Editing a minibinder against a Spirurina RBD domain-containing protein

The starting design is a 74-residue minibinder whose strands lie against an RBD domain-containing protein from Spirurina. The structures and binding effects described here all come from computed models, not from measurement.

Target sequence: MRANDLIQLQSRYPSMELDRRLEQCSTFNVEYVDEEGRIIETADKVQPLPRQKLHECLDAKLRQWGLSPEYVAFFVENSRTPLPDNCDAGYLAGHRIVVRA

Starting binder sequence: GYREINVYFTAEFIIEDGEPKIRIDYYALVKEYDENDEVIPRLLPPGFVIVPRSAKSVIVELEPGVDIRFIILN

Modelled complex:
């Protein structure tokens, strides 16, 4: 039995007033790492197209690195939880993304 | 305006100071809709929490004023 099987998420607390923020960055950085977390390759200042999915945005780099989207997982730096399938790349502006095979 | 928040998590059984615990690593993806219904996608900083294996729930703050609760089925 995995620990995730024991966890349920309860509804969000009351809605918050929208706090408008100016977008400071539209690009994100990527690191391809080995099993020990050592950097193999990087791609800096990746610019997604509007509504572009993360795997689409990185397709050329993944192929250059010899990787297939079917066999990699994407993480935000310092997170152990993979990003969802078909994640919009627009969420990632200003972050560092880790690719693991 | 309003917000849509999606929370993603992974939990692990761990031993800390000889005691059984659960570590929950999480992040949230937020869609913020302004007055023109324009979507501003945002990823909140990742976080984690460690609770005793016997805990019934834990509340975490995703950002100031925004809380979620993890229920632990025992």

Binder R69, I71 and L73 pair backbone to backbone with the target strand running from L6 to Q10. Binder T10, D25, Y27 and L29 cover the target loop from R80 to P84, while binder P41 and L43 sit by target Y91. Each mutant is compared with the parent, the best design so far, and the parent carries on unless a mutant replaces it.

Binding is assessed first for R42P/D67I, and this mutant is predicted to bind far less strongly than the parent. Binder R42 only grazes target Y91, and D67 rests against target Y13. The mutant has no reliable pose. Proline removes a backbone hydrogen-bond donor and may disrupt the strand, though either edit could be responsible.

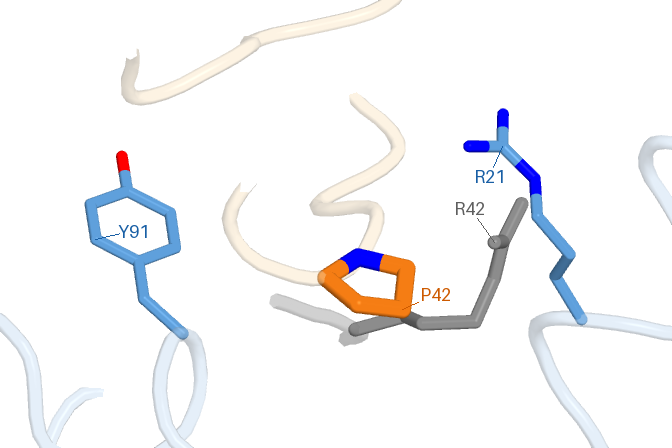
R42P near target R21 and Y91, with the old side chain gray, the new one orange and target residues blue. These views use one predicted model apiece and draw its polar contacts as dashes; the text follows the consensus of the predictions, so the two can differ.

The V30K/P41S change is predicted to hurt binding badly. Binder P41 lies against target G90 and Y91, and V30 brushes Y91. The mutant cannot be placed with confidence, perhaps because two nonpolar side chains beside an aromatic ring turn polar.

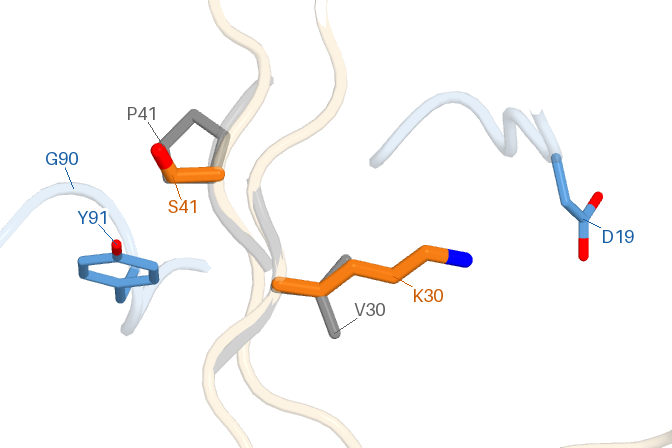
P41S and V30K with target D19, G90 and Y91.

T10N/F13Y, compared with the parent, is predicted to preserve affinity. Binder N10 keeps the backbone hydrogen bond to target T81 but loses threonine's side-chain bond. Binder Y13 still meets target R2 and A3, though no longer L6. These small losses appear tolerable.

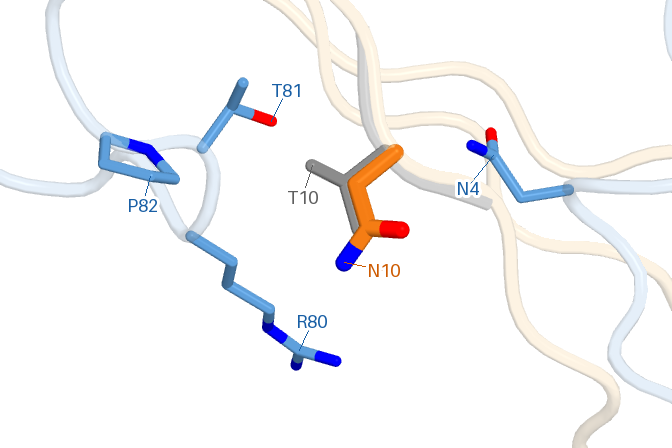
T10N with target N4, R80, T81 and P82.

The A11G/I24S mutant is expected to bind much more weakly than the parent. Both original side chains touch target I7, and A11 also meets target A3 and N4. No dependable pose emerges. The edits remove nonpolar surface, and glycine may also loosen the strand.

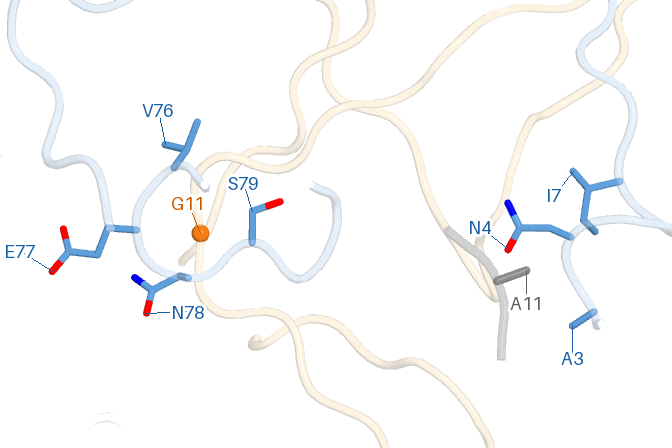
A11G laid onto the parent's pose, with target residues including A3, N4 and I7.

The L29A/I59Q change sharply hurts predicted binding, leaving the placement uncertain. Binder L29 spans target P84 and Y91, a reach that alanine lacks. Binder I59 has no lasting target contact, so any effect of glutamine there may act through the fold.

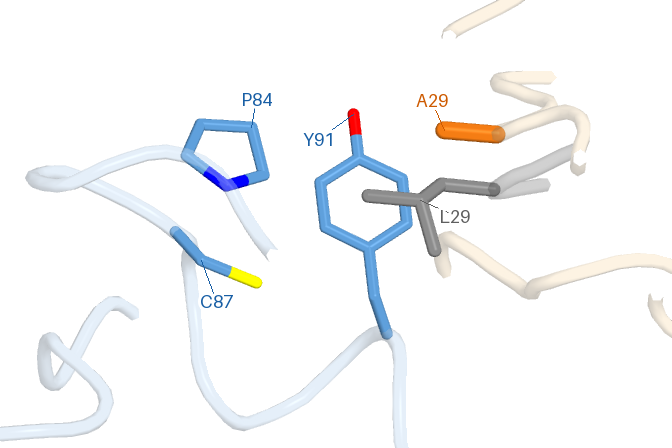
L29A with target P84, C87 and Y91.

G1W/E4Q is predicted to leave affinity about where it is. Neither binder position starts with a stable contact. W1 now skims target R12 and Y13, and Q4 skims target Q8 and L9. The pose shifts, pairing binder R3 and I5 with the backbone of target S11 and L9, while binder F9 loses its hydrogen bond to target N4. Gains and losses seem to cancel.

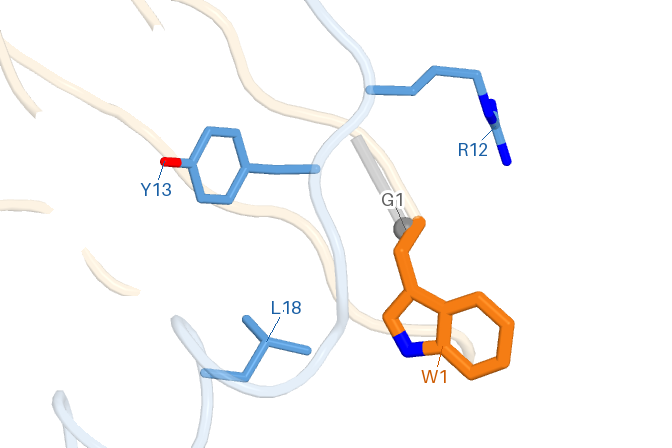
G1W with target R12, Y13 and L18, the old binder laid onto the new pose.

The F9S/L43F mutant is modelled as binding less strongly than the parent. Binder F9 covers target I7, while L43 fits against target V76 and H95 and bonds to the backbone of Y91. The new pose is unresolved. Serine may leave I7 exposed, or phenylalanine may crowd the leucine's site.

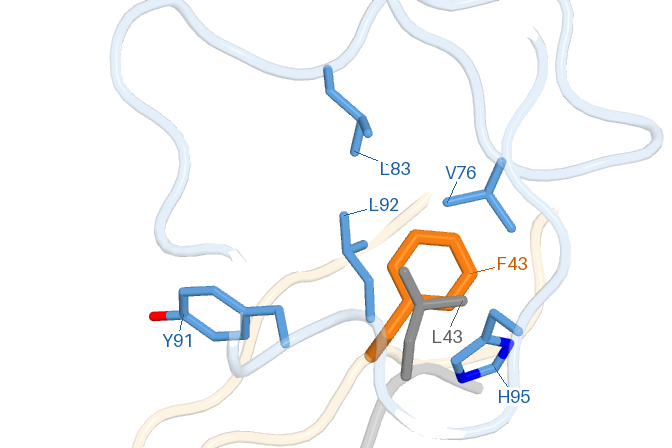
L43F with target V76, L83, Y91, L92 and H95.

The Y8T/Y27N change is predicted to do great harm to binding. Binder Y27 lies along target T81 to P84 and hydrogen-bonds to the backbone of P82, while Y8 adds contact with P84. No clear pose remains, plausibly because two small polar residues cannot replace that aromatic surface.

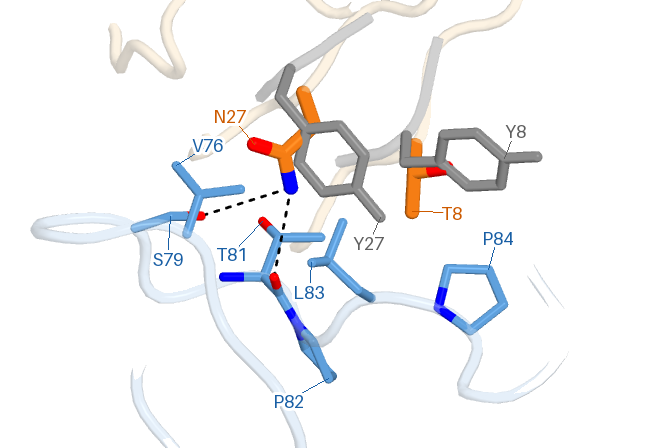
Y27N and Y8T with target residues including T81, P82, L83 and P84.

L29I/L73I is predicted to reduce affinity greatly, and the complex cannot be modelled with certainty. Binder L29 contacts target P84 and Y91, and L73 contacts target L6 and Q8. Isoleucine is just as hydrophobic but branches nearer the backbone, so shape may matter at one or both sites.

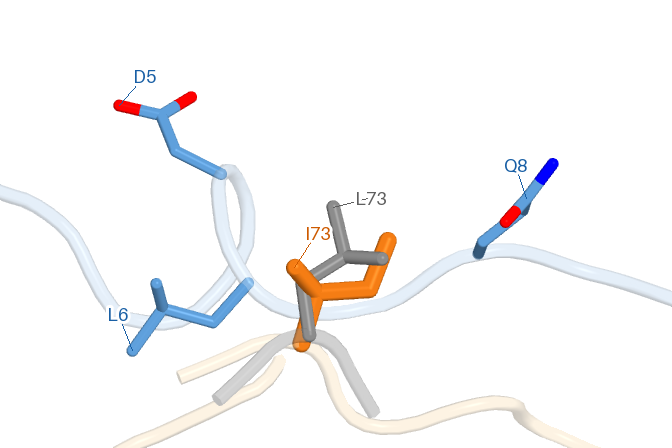
L73I with target D5, L6 and Q8.

The E32R/G65F mutant is expected to bind about as strongly as the parent. Binder position 32 trades contact with target L18 for a salt bridge to target E23, apparently an even exchange. Position 65 stays peripheral, grazing target P14 instead of M16.

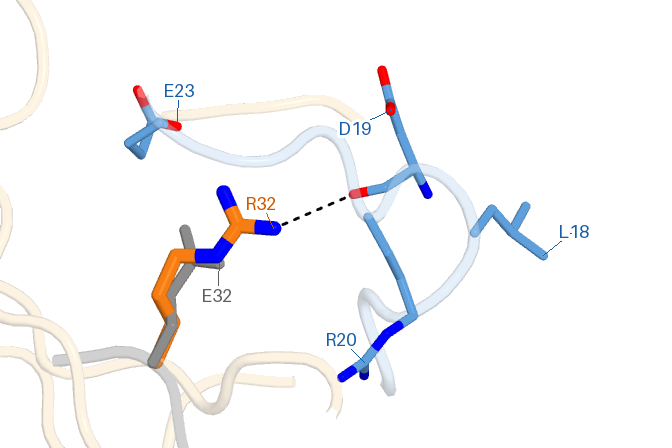
E32R with target L18, D19, R20 and E23.

The E4P/I68V change hurts modelled binding severely, and no trustworthy pose results. Valine shortens binder I68, which rests on target L9. Binder E4 makes no steady contact, but proline could distort its strand.

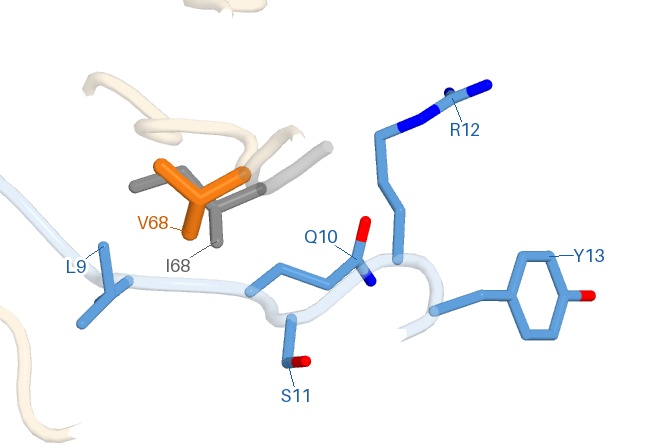
I68V with the target strand from L9 to Y13.

Y8F/Y27H is predicted to lower affinity steeply, with the pose left in doubt. Phenylalanine keeps the ring that meets target P84 but drops its hydroxyl. Histidine is shorter than binder Y27 and may miss the hydrogen bond to target P82. Aromatic character alone seems insufficient for this pair.

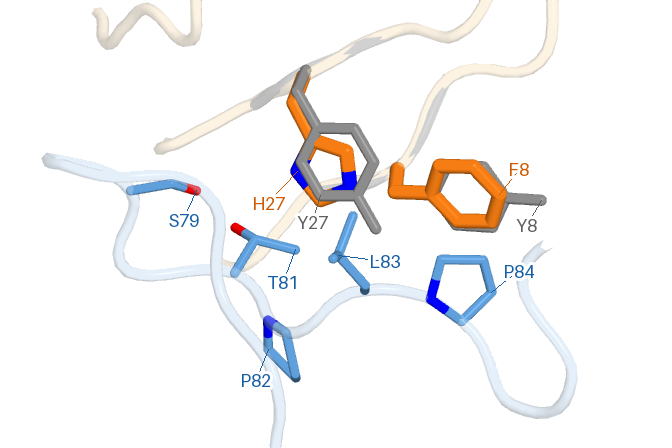
Y27H and Y8F laid onto the parent's pose, with target S79 and T81 to P84.

The F9Y/F13M mutant has about the same predicted binding strength as the parent. Binder Y9 stays on target I7 and adds a hydrogen bond to its backbone. Binder M13 only brushes target A3 and L6, where phenylalanine makes fuller contact, which may offset the gain.

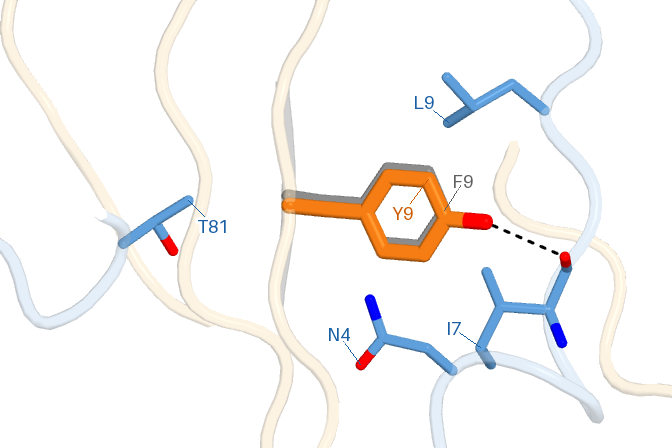
F9Y with target N4, I7, L9 and T81.

The P41Y/I59L change is predicted to hurt binding. Binder Y41 keeps contact with target Y91 but not G90, and position 59 still makes no steady contact. Binder K31 and the backbone of L43 both lose their hold on target Y91, suggesting that the bulky ring unsettles its neighbours.

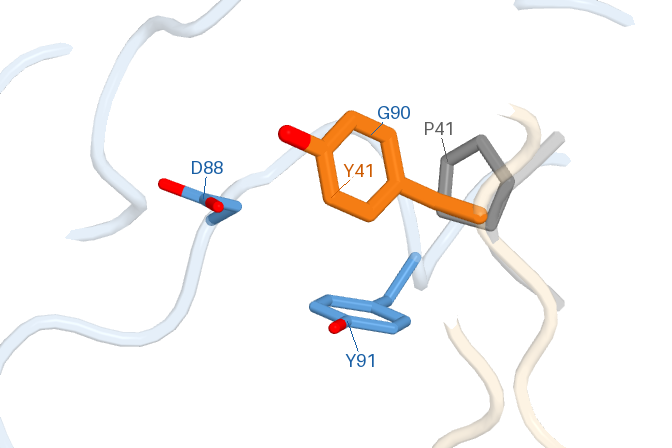
P41Y with target D88, G90 and Y91.

P64M/L73D is predicted to enhance affinity, and this mutant becomes the parent. Binder D73 keeps the backbone bond to target L6 but gives up leucine's packing on L6 and Q8. Binder M64, like the proline, hardly reaches target M16. Elsewhere, binder F9 replaces I68 against target L9. These contacts do not clearly explain the gain.

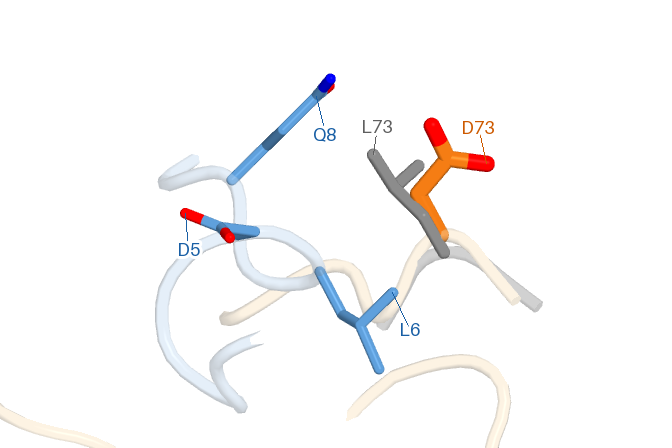
L73D with target D5, L6 and Q8.

The A11W/F13Y mutant is expected to bind about as strongly as this new parent. Binder W11 leaves target A3 and N4 to lie against M1, which binder Y13 only skims after also leaving its old partners. The pose shifts, and binder R3 gains a hydrogen bond to target S11 as R69 loses its pairing with target Q10. The bulk seems to be accommodated by rearrangement.

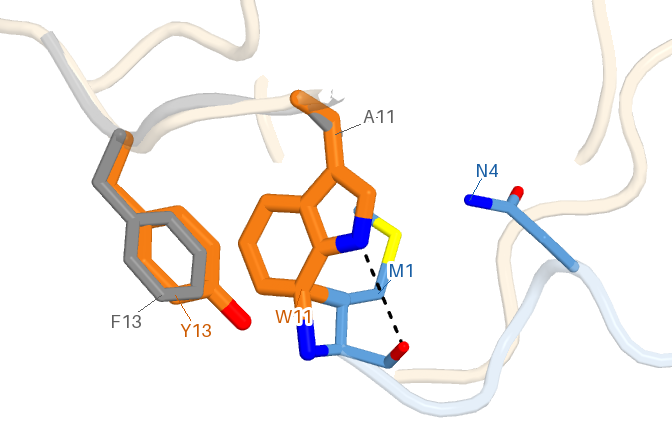
A11W and F13Y with target M1 and N4, the old binder laid onto the new pose.

The E35H/P41K change greatly helps predicted binding, and both edits are carried into the next parent. Binder K41 keeps the contact with target Y91 and adds a salt bridge to target D88, pairing opposite charges in a way that proline, serine and tyrosine cannot. Binder position 35 goes from no stable contact to a light touch on target S15. The pose also shifts, with binder R3 bonding to target S11 through both backbone and side chain. The salt bridge is a plausible contributor, but neither edit is tested alone.

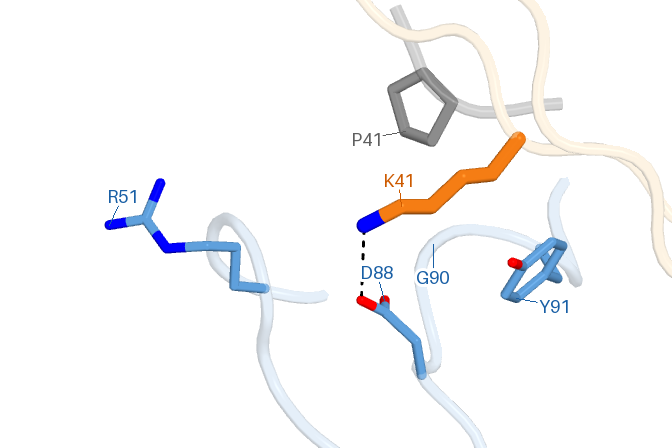
P41K with target R51, D88, G90 and Y91.

L29I/V66T is predicted to reduce affinity heavily, and the mutant has no convincing pose. Binder L29 still bridges target P84 and Y91 in the parent, whereas V66 only grazes target L9 and S11. Every mutant replacing L29 fares much worse, which points to the leucine, although each carries a second edit.

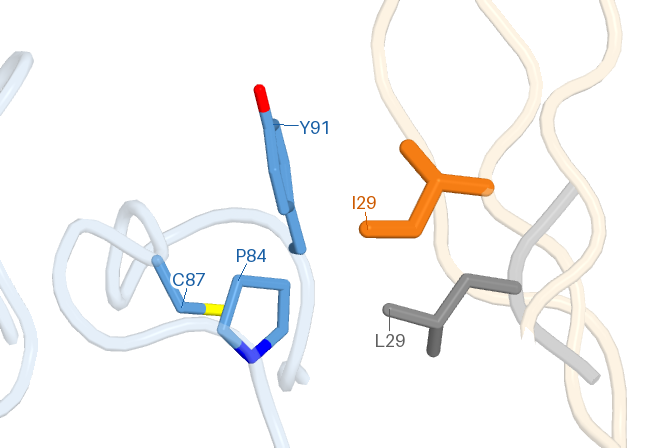
L29I with target P84, C87 and Y91.

The best design overall is the start plus E35H/P41K/P64M/L73D. It is predicted to bind far more strongly than the start, and its interface is modelled with confidence.

Final binder sequence: GYREINVYFTAEFIIEDGEPKIRIDYYALVKEYDHNDEVIKRLLPPGFVIVPRSAKSVIVELEMGVDIRFIIDN

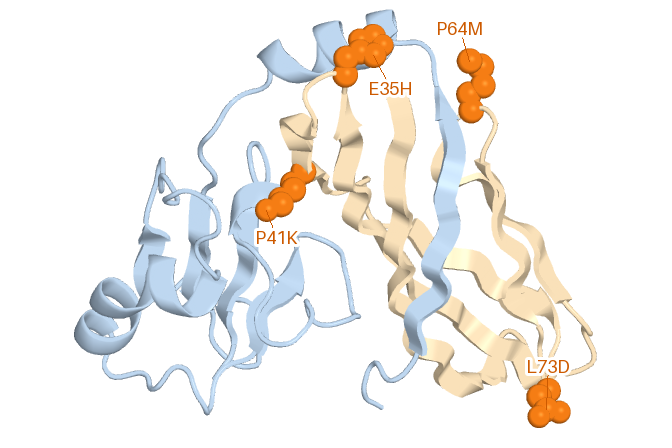
The final complex, with the target pale blue, the binder pale orange and side chains that differ from the start as orange spheres.

The predictions favor a binder that pairs with the target's exposed strand. In the final pose, the backbones of binder G1, R3, I5 and V7 bond to target Y13, S11, L9 and I7, while nonpolar binder F9, I68 and F70 cover target I7 and L9. Against the target's R80 to P84 loop, they favor binder tyrosines at 8 and 27, supported by a hydrogen-bonding residue at 10 and by E12 opposite target R80. Around target Y91, they favor binder leucines at 29 and 43 and a lysine at 41 that reaches target D88.

Binder positions 1, 13, 32 and 65 appear more forgiving. The things to avoid, as inferred from paired edits, are prolines introduced at strand positions 4 and 42, smaller side chains over target I7 and P84, a bulky ring at binder 41, and even conservative replacements of binder Y27 or L29.